Client: The target is a RES domain-containing protein from Sphingomonadaceae: MTWTTIRLELARTPAFPNGSAARSYVMRLPIAPDGRIDEQEYRHHPEYATVRRFWPNEPDQHGHLLRTAEGWTLSYAPHDPSFRIEATMIRSGSHLMLIEPDGQALPFEVKAIAA

The starting nanobody, numbered sequentially, is: QVQLVESGGGLVQAGGSLRLSCAASRSISGIYKMGWYRQAPGKQRELVADIITGLPPYYADSVKGRFTIARDNAKNTAYLQMNSLKPEDTAVYYCNALRLSGTSENLWGQGTQVTVSS

In silico complex, binder last:
């Protein structure tokens, strides 16, 4: 198990037929060799699970990934809306669905996984 | 600033029980997690039990069925009921609270010694 930096980029959508590298997230989570999120290690150090969001024409955001009953919630700054992801496995080249604060579900591709 | 204060530790015979309490010195908001860690001499600190808002309590495998954690959210107080104590439970027990309010802040108590004699 290793605390790992994971870069996500917006995958193909009707608005972005080739995806968008400018619309990205950088997350840090404890990842086992098989790609599973190590939830026991997360519970030891929840504060290590950080997330940054990069979106054109919006300020960069920095926050935490919080474990909830529904999955993983992205929490930025004290009073910002939360985003949600539903994932237990993180692998390069795979896709994750992130639910933006407006309820829009957007596909993201895992572009890089590095310790 | 805010301090966590543990109480309830001590010396107990194997098979006995202890109840640990942890209270914040001031009212605090934004507590995501409260929990208990323990550390025996020469070993790494390990998570024993915690409560994360909205989730069932978590227990380490070594204490499941013997320990029970509870939290009083109104008082920002955590309790650890330790039953069927074993000599291997001997350690300093630390209360922890993780506050998330834009940034993260880990709060730790000073620890309370639990010693289980055979």
């Amino acid at each position: 198990m290793t605390w790992t930096t994971i870069r996500l980029e917006l995958a193909r959508t009707p608005a972005f037929p080739n995806g968008s590298a400018a619309r990205s997230y950088v997350m840090r989570l404890p990842i086992a060799p098989d790609g599973r999120i190590d939830e026991q290690e997360y519970r030891h150090h929840p504060e290590y699970a950080t997330v940054r969001r990069f979106w054109p024409n919006e300020p960069d955001q920095h926050g935490h990934l919080l474990r909830t009953a529904e999955g993983w919630t992205l929490s930025y700054a004290p009073h910002d809306p939360s985003f949600r992801i539903e994932a237990t496995m993180i692998r390069s080249g795979s896709h994750l669905m992130l639910i933006e604060p407006d309820g829009q579900a957007l596909p993201f591709e895992v572009k890089a996984i590095a310790a | 600033q805010v301090q966590l204060v543990e109480s309830g530790g001590g010396l107990v015979q194997a098979g006995g029980s202890l109840r640990l309490s942890c209270a914040a010195s001031r009212s605090i908001s934004g507590i995501y997690k409260m929990g208990w860690y323990r550390q025996a001499p020469g070993k790494q600190r390990e998570l024993v039990a915690d409560i994360i808002t909205g989730l069932p309590p978590y227990y380490a495998d070594s204490v499941k069925g013997r320990f029970t954690i509870a939290r009083d959210n109104a008082k920002n107080t955590a309790y650890l009921q330790m039953n069927s104590l074993k000599p291997e439970d001997t350690a300093v027990y630390y209360c922890n609270a993780l506050r998330l309010s834009g940034t993260s802040e880990n709060l730790w108590g000073q620890g309370t010694q639990v010693t289980v004699s055979s």

Consultant: Every structure and outcome here is a computed prediction, not a measurement.

Client: Does binding get worse or better with the binder edit N106D?

Consultant: Worse, the predictions say. N106 in CDR3 hydrogen-bonds to target E47. The variant has no reliable pose, plausibly because aspartate gives up the amide donor and sets one negative charge against another.

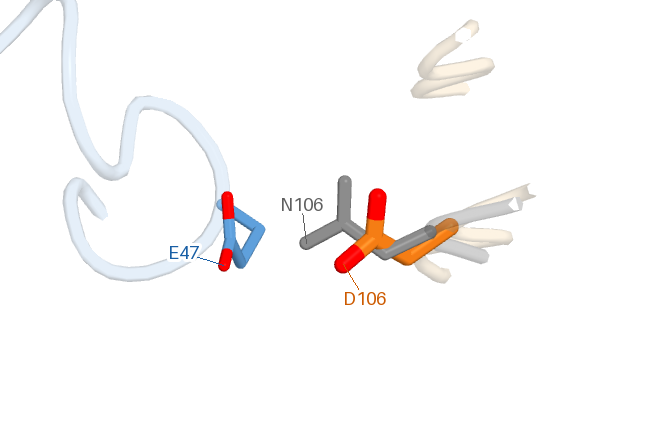
N106D near target E47, with the old side chain gray, the new one orange and target residues blue. Here and below, any dashes link polar atoms that lie close in one sampled model; the text goes by what most predictions agree on, which may be fewer bonds.

Client: Is K33E a favourable change?

Consultant: No, it is predicted to be unfavourable. K33 in CDR1 hydrogen-bonds to the backbone of target R43 and rests against target P46. Glutamate cannot donate to a backbone carbonyl, which may be why the pose becomes uncertain.

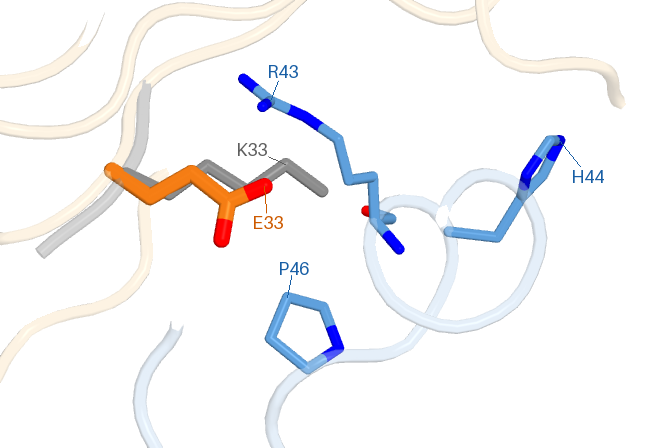
K33E overlaid on the earlier pose, with target R43, H44 and P46.

Client: Y32L, D50G and G102R together: gain, loss, or wash?

Consultant: A predicted loss. Y32 in CDR1 hydrogen-bonds to the target's Y42 and R67 backbone and lies against its L66. D50 in CDR2 forms a salt bridge with target R43, while G102 in CDR3 grazes target A77. Leucine and glycine lack those polar groups, but with no dependable pose, blame cannot be divided.

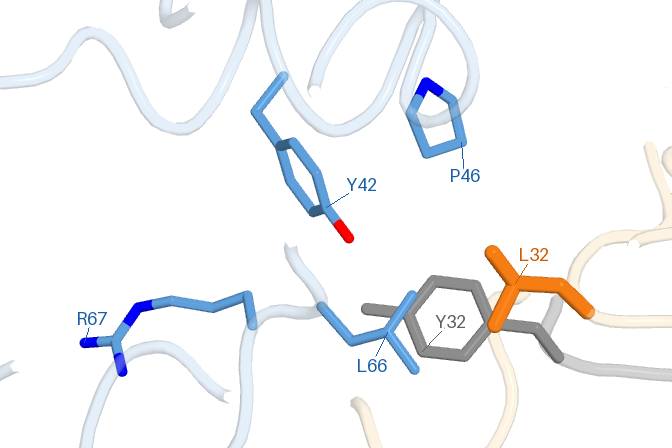
Y32L with target Y42, P46, L66 and R67.

Client: True or false: the K33L, G102V, T103N variant binds less tightly than the running best.

Consultant: True, as modelled. Leucine cannot make K33's hydrogen bond, while G102 and T103 only skim target A77 and H64. The new contacts are unresolved, and any of the edits could contribute.

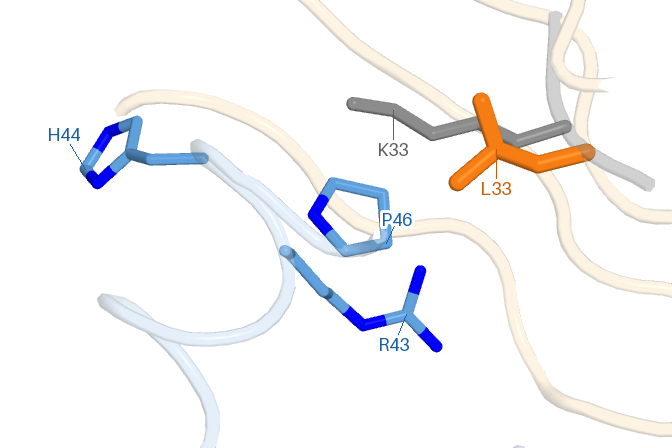
K33L with target R43, H44 and P46.

Client: Does binding survive K33F intact?

Consultant: No, it is predicted to weaken. A ring could in principle cover target P46, but no convincing pose emerges. Glutamate and phenylalanine both fall short, suggesting that lysine's flexible chain and amine suit this spot.

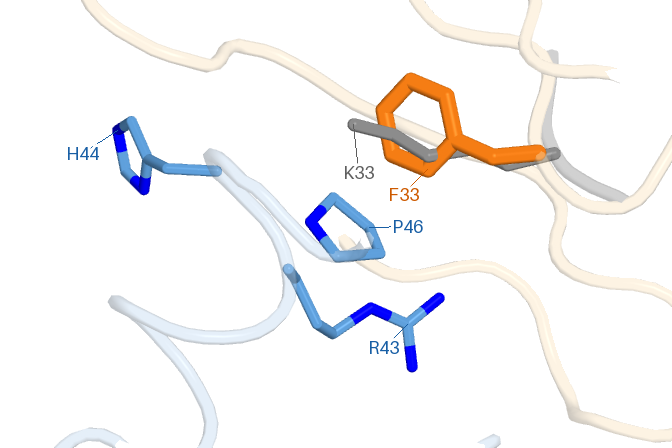
K33F overlaid on the earlier pose, with target R43, H44 and P46.

Client: Does the Y32R, G54L, S104N variant bind more tightly?

Consultant: No, predicted binding is weaker. Arginine replaces the ring lying against target L66 and may be repelled by target R67. G54 in CDR2 only brushes target A69, as S104 in CDR3 does target E47 and H64. Neither the pose nor the responsible edit is clear.

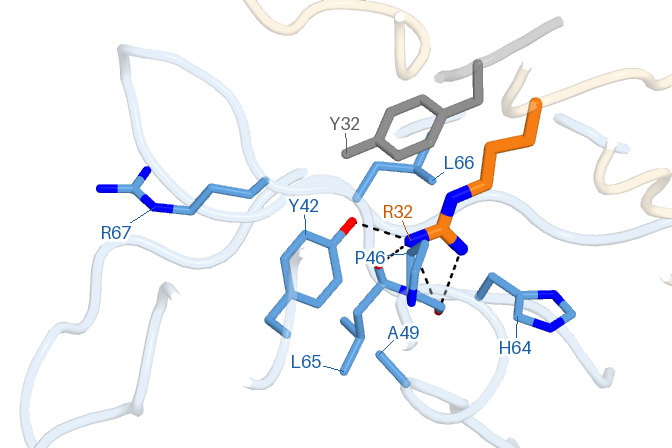
Y32R with target residues including Y42, L66 and R67.

Client: Is binding worse or better with Y58K?

Consultant: Better, by prediction, so this becomes the running best. Y58 in CDR2 leans on target Q40 and R43; lysine keeps only the latter contact. Binder D50 gains a backbone hydrogen bond to target R43 and binder L100 reaches target E47, while binder L47 and L98 stop packing against target H44 and E47, respectively. Lysine beside arginine is no obvious match, so the benefit may come from this resettling.

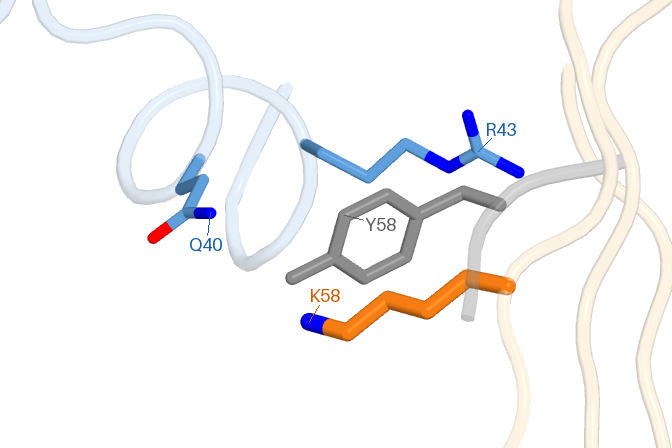
Y58K with target Q40 and R43.

Client: Is adding I51V favourable?

Consultant: No, it is predicted to be strongly unfavourable, with no trustworthy pose. I51 in CDR2 hardly meets target R43, so contacts do not explain this. The extra carbon may support the binder's own structure.

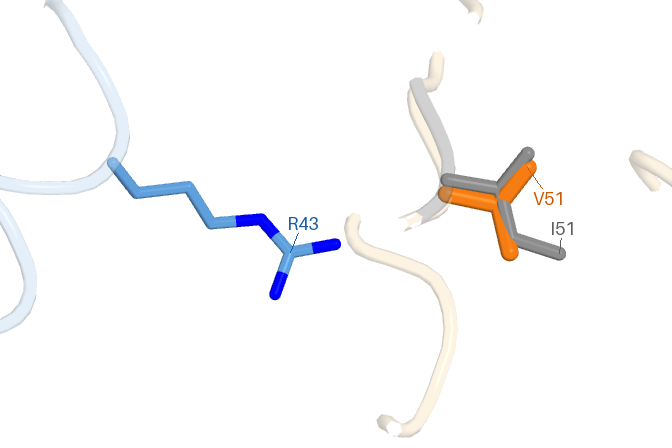
I51V with target R43.

Client: Quick check on Y32Q, P57V and S104D: gain, loss, or wash?

Consultant: A large predicted loss, leaving the pose undefined. Glutamine removes the ring covering target P46 and L66. Valine replaces a rigid CDR2 proline that grazes target R43, and aspartate brings negative charge near target E47. Each could hurt.

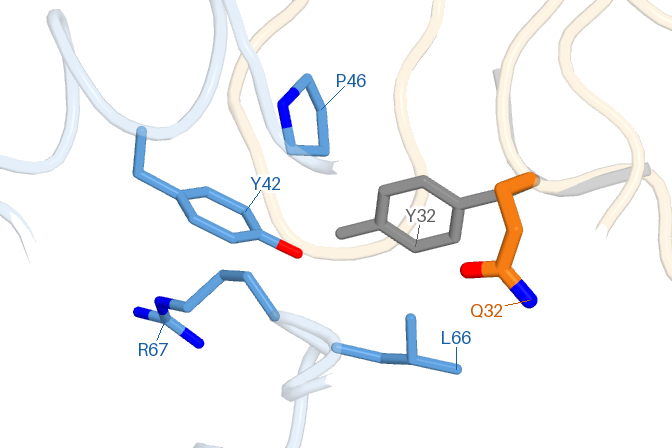
Y32Q overlaid on the earlier pose, with target Y42, P46, L66 and R67.

Client: True or false: the Y32Q, D50Y, S101G variant binds less tightly than the running best.

Consultant: True, far less tightly in the predictions. Both Y32's ring and D50's salt bridge to target R43 are removed. S101 has no consistent target contact, though glycine might loosen CDR3. No reliable pose helps separate these effects.

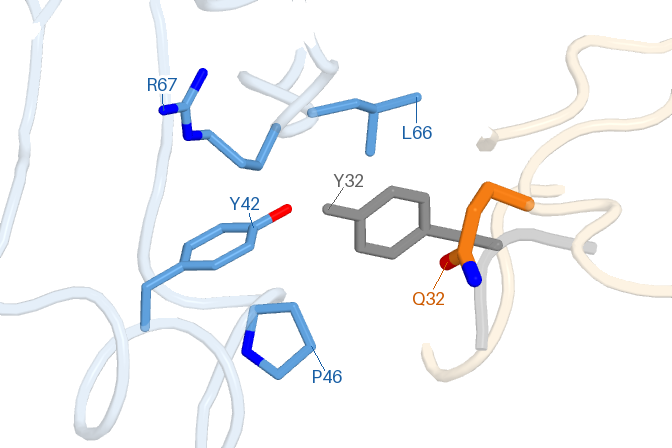
Y32Q with target Y42, P46, L66 and R67.

Client: Does binding survive Y32F alone?

Consultant: It is expected to weaken, and the pose turns uncertain. Phenylalanine keeps the ring and drops only the hydroxyl, which suggests that the hydrogen bonds to the target's Y42 and R67 backbone matter beyond the packing.

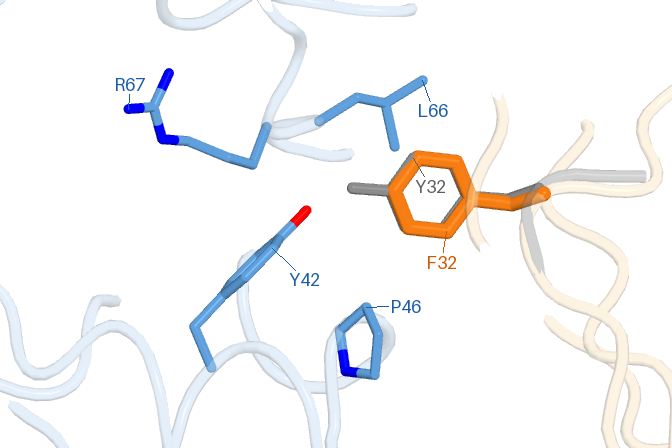
Y32F with target Y42, P46, L66 and R67.

Client: Does the G102H variant bind more tightly than the running best?

Consultant: Yes, as modelled, and it is carried forward with Y58K. Glycine only skims target H62 and H64. Histidine packs against target H62 and makes a backbone hydrogen bond to it, while binder S101 gains one to target H64. A side chain here seems to settle CDR3 along the target's strand.

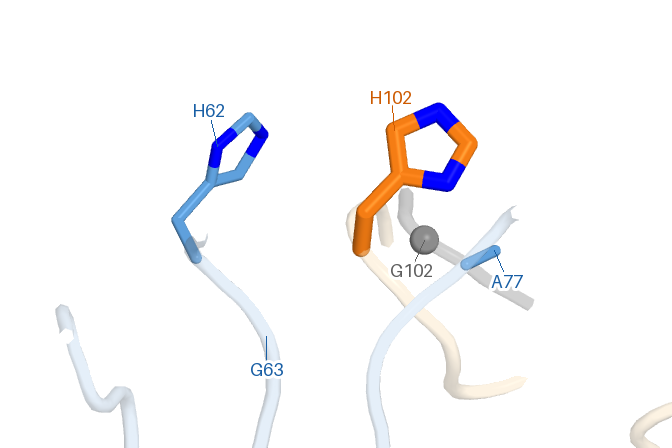
G102H with target H62, G63 and A77.

Client: Does binding get worse or better with L55I, L98Y and L100Y?

Consultant: Much worse, by prediction. L55 in CDR2 contacts target R67 and T68. In CDR3, L98 meets target P46, and L100 nestles among target P46, E47, H64 and L66. Two tyrosines may overcrowd that patch, but the pose is unresolved and L55I could contribute.

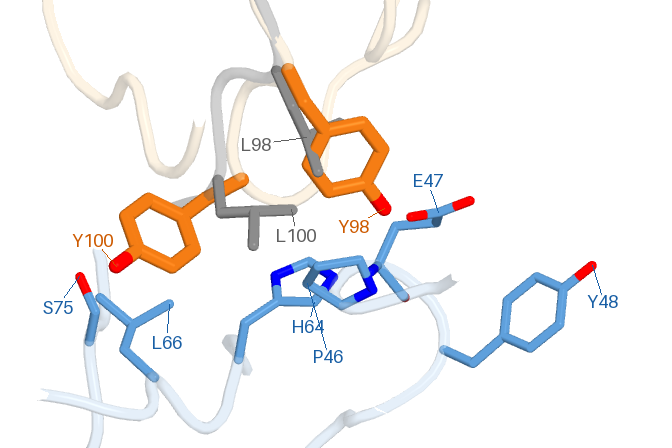
L100Y and L98Y overlaid on the earlier pose, with target residues including P46, E47, H64 and L66.

Client: Is L98R a favourable change?

Consultant: No, the computed effect is strongly unfavourable. Arginine might seem a partner for nearby target E47, yet no credible pose results. Leucine's compact, nonpolar shape probably fits better beside target P46.

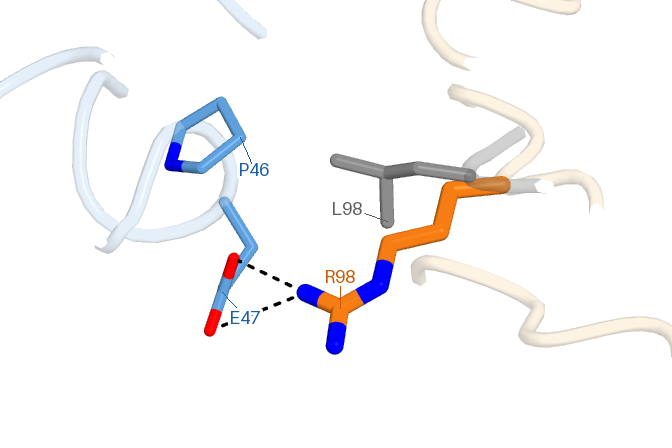
L98R with target P46 and E47.

Client: Y32F, I51L and H102E: gain, loss, or wash?

Consultant: A large predicted loss. Binder F32 still packs against target Y42, P46 and L66, and binder E102 against target H62, but both positions lose their hydrogen bonds. Binder L51, like isoleucine, just grazes target R43. The missing bonds are a plausible cause, though I51V warns that position 51 may matter too.

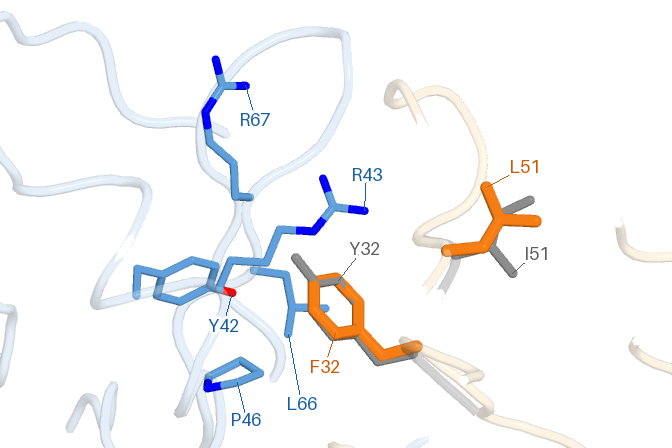
Y32F and I51L with target Y42, R43, P46, L66 and R67.

Client: True or false: the G54Y, L55W, H102S variant binds less tightly than the running best.

Consultant: False; it is predicted to bind more tightly, and all three edits stay. Where glycine brushed target A69, Y54 lies across target R67, T68 and A69 and hydrogen-bonds to that arginine. W55 keeps target R67 and trades target T68 for Y42 and R43. S102 preserves histidine's contacts with target H62, while binder K33 loses its bond to the target R43 backbone. The added aromatic surface may explain the gain, but no edit is isolated.

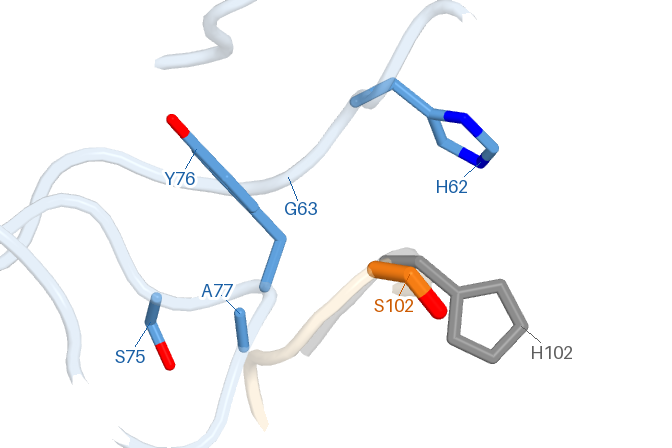
H102S with target H62, G63, S75, Y76 and A77.

Client: Does binding survive L98A intact?

Consultant: No, predicted binding weakens sharply, with no settled pose. L98 now only brushes target P46 and E47, so direct contacts explain little. It may brace CDR3 in a way alanine cannot.

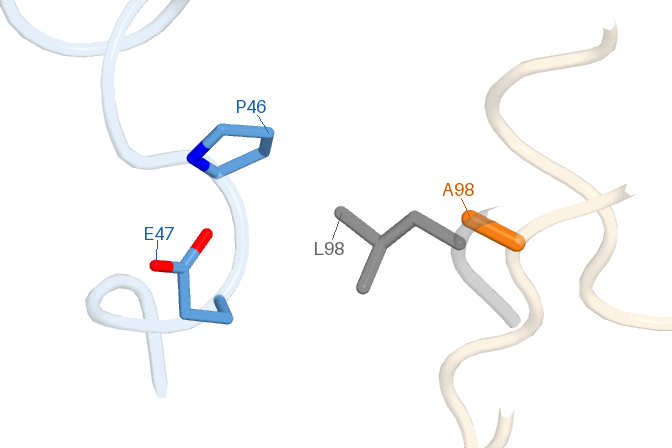
L98A with target P46 and E47.

Client: Does the Y54R variant bind more tightly than the running best?

Consultant: No, modelled binding is far weaker. Arginine still lies against target R67 and T68, but loses the hydrogen bond and the contact with target A69. Its positive charge sits close to target R67, probably causing repulsion. Binder S102 also stops packing against target H62.

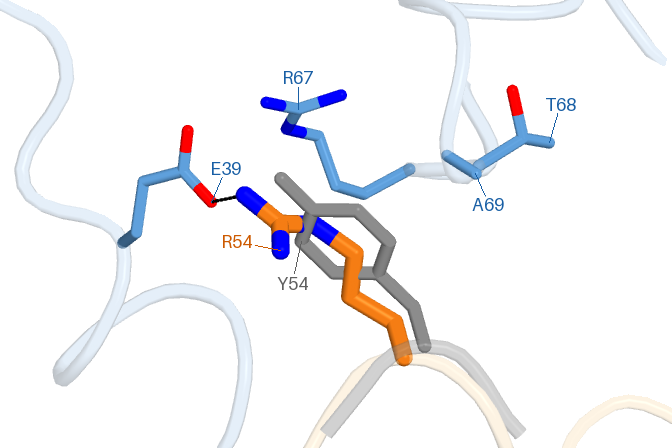
Y54R with target E39, R67, T68 and A69.

Client: Which design is best overall?

Consultant: The one carrying G54Y, L55W, Y58K and, relative to the start, G102S. It is predicted to bind far better than the starting nanobody, with a confidently modelled interface: QVQLVESGGGLVQAGGSLRLSCAASRSISGIYKMGWYRQAPGKQRELVADIITYWPPKYADSVKGRFTIARDNAKNTAYLQMNSLKPEDTAVYYCNALRLSSTSENLWGQGTQVTVSS

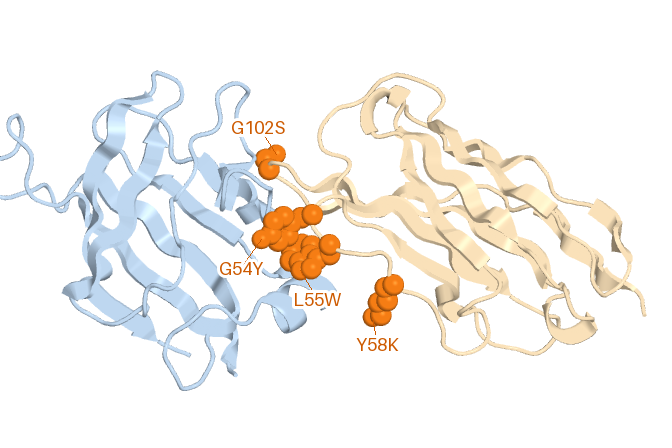
The final complex, with the target pale blue, the binder pale orange and side chains that differ from the start as orange spheres.

Client: What does this target want from a binder?

Consultant: The predictions favour tyrosine at binder position 32, its ring against target Y42, P46 and L66 and its hydroxyl available for hydrogen bonds. Around target R43, they favour keeping binder D50 for the salt bridge and I52 for packing. Aromatic Y54 and W55 together cover target R67 and its surroundings, and binder K58 ends up hydrogen-bonded to target H44. In CDR3, nonpolar L100 sits between target P46 and L66, while S101 and S102 make backbone hydrogen bonds to target H64 and H62; histidine also serves at 102.

They disfavour removing the binder's Y32 hydroxyl, placing an acid at 106 near target E47, or placing arginine at 54 near target R67. They also favour leaving binder K33, I51 and L98 alone, since even residues with little final contact may help hold the interface in shape.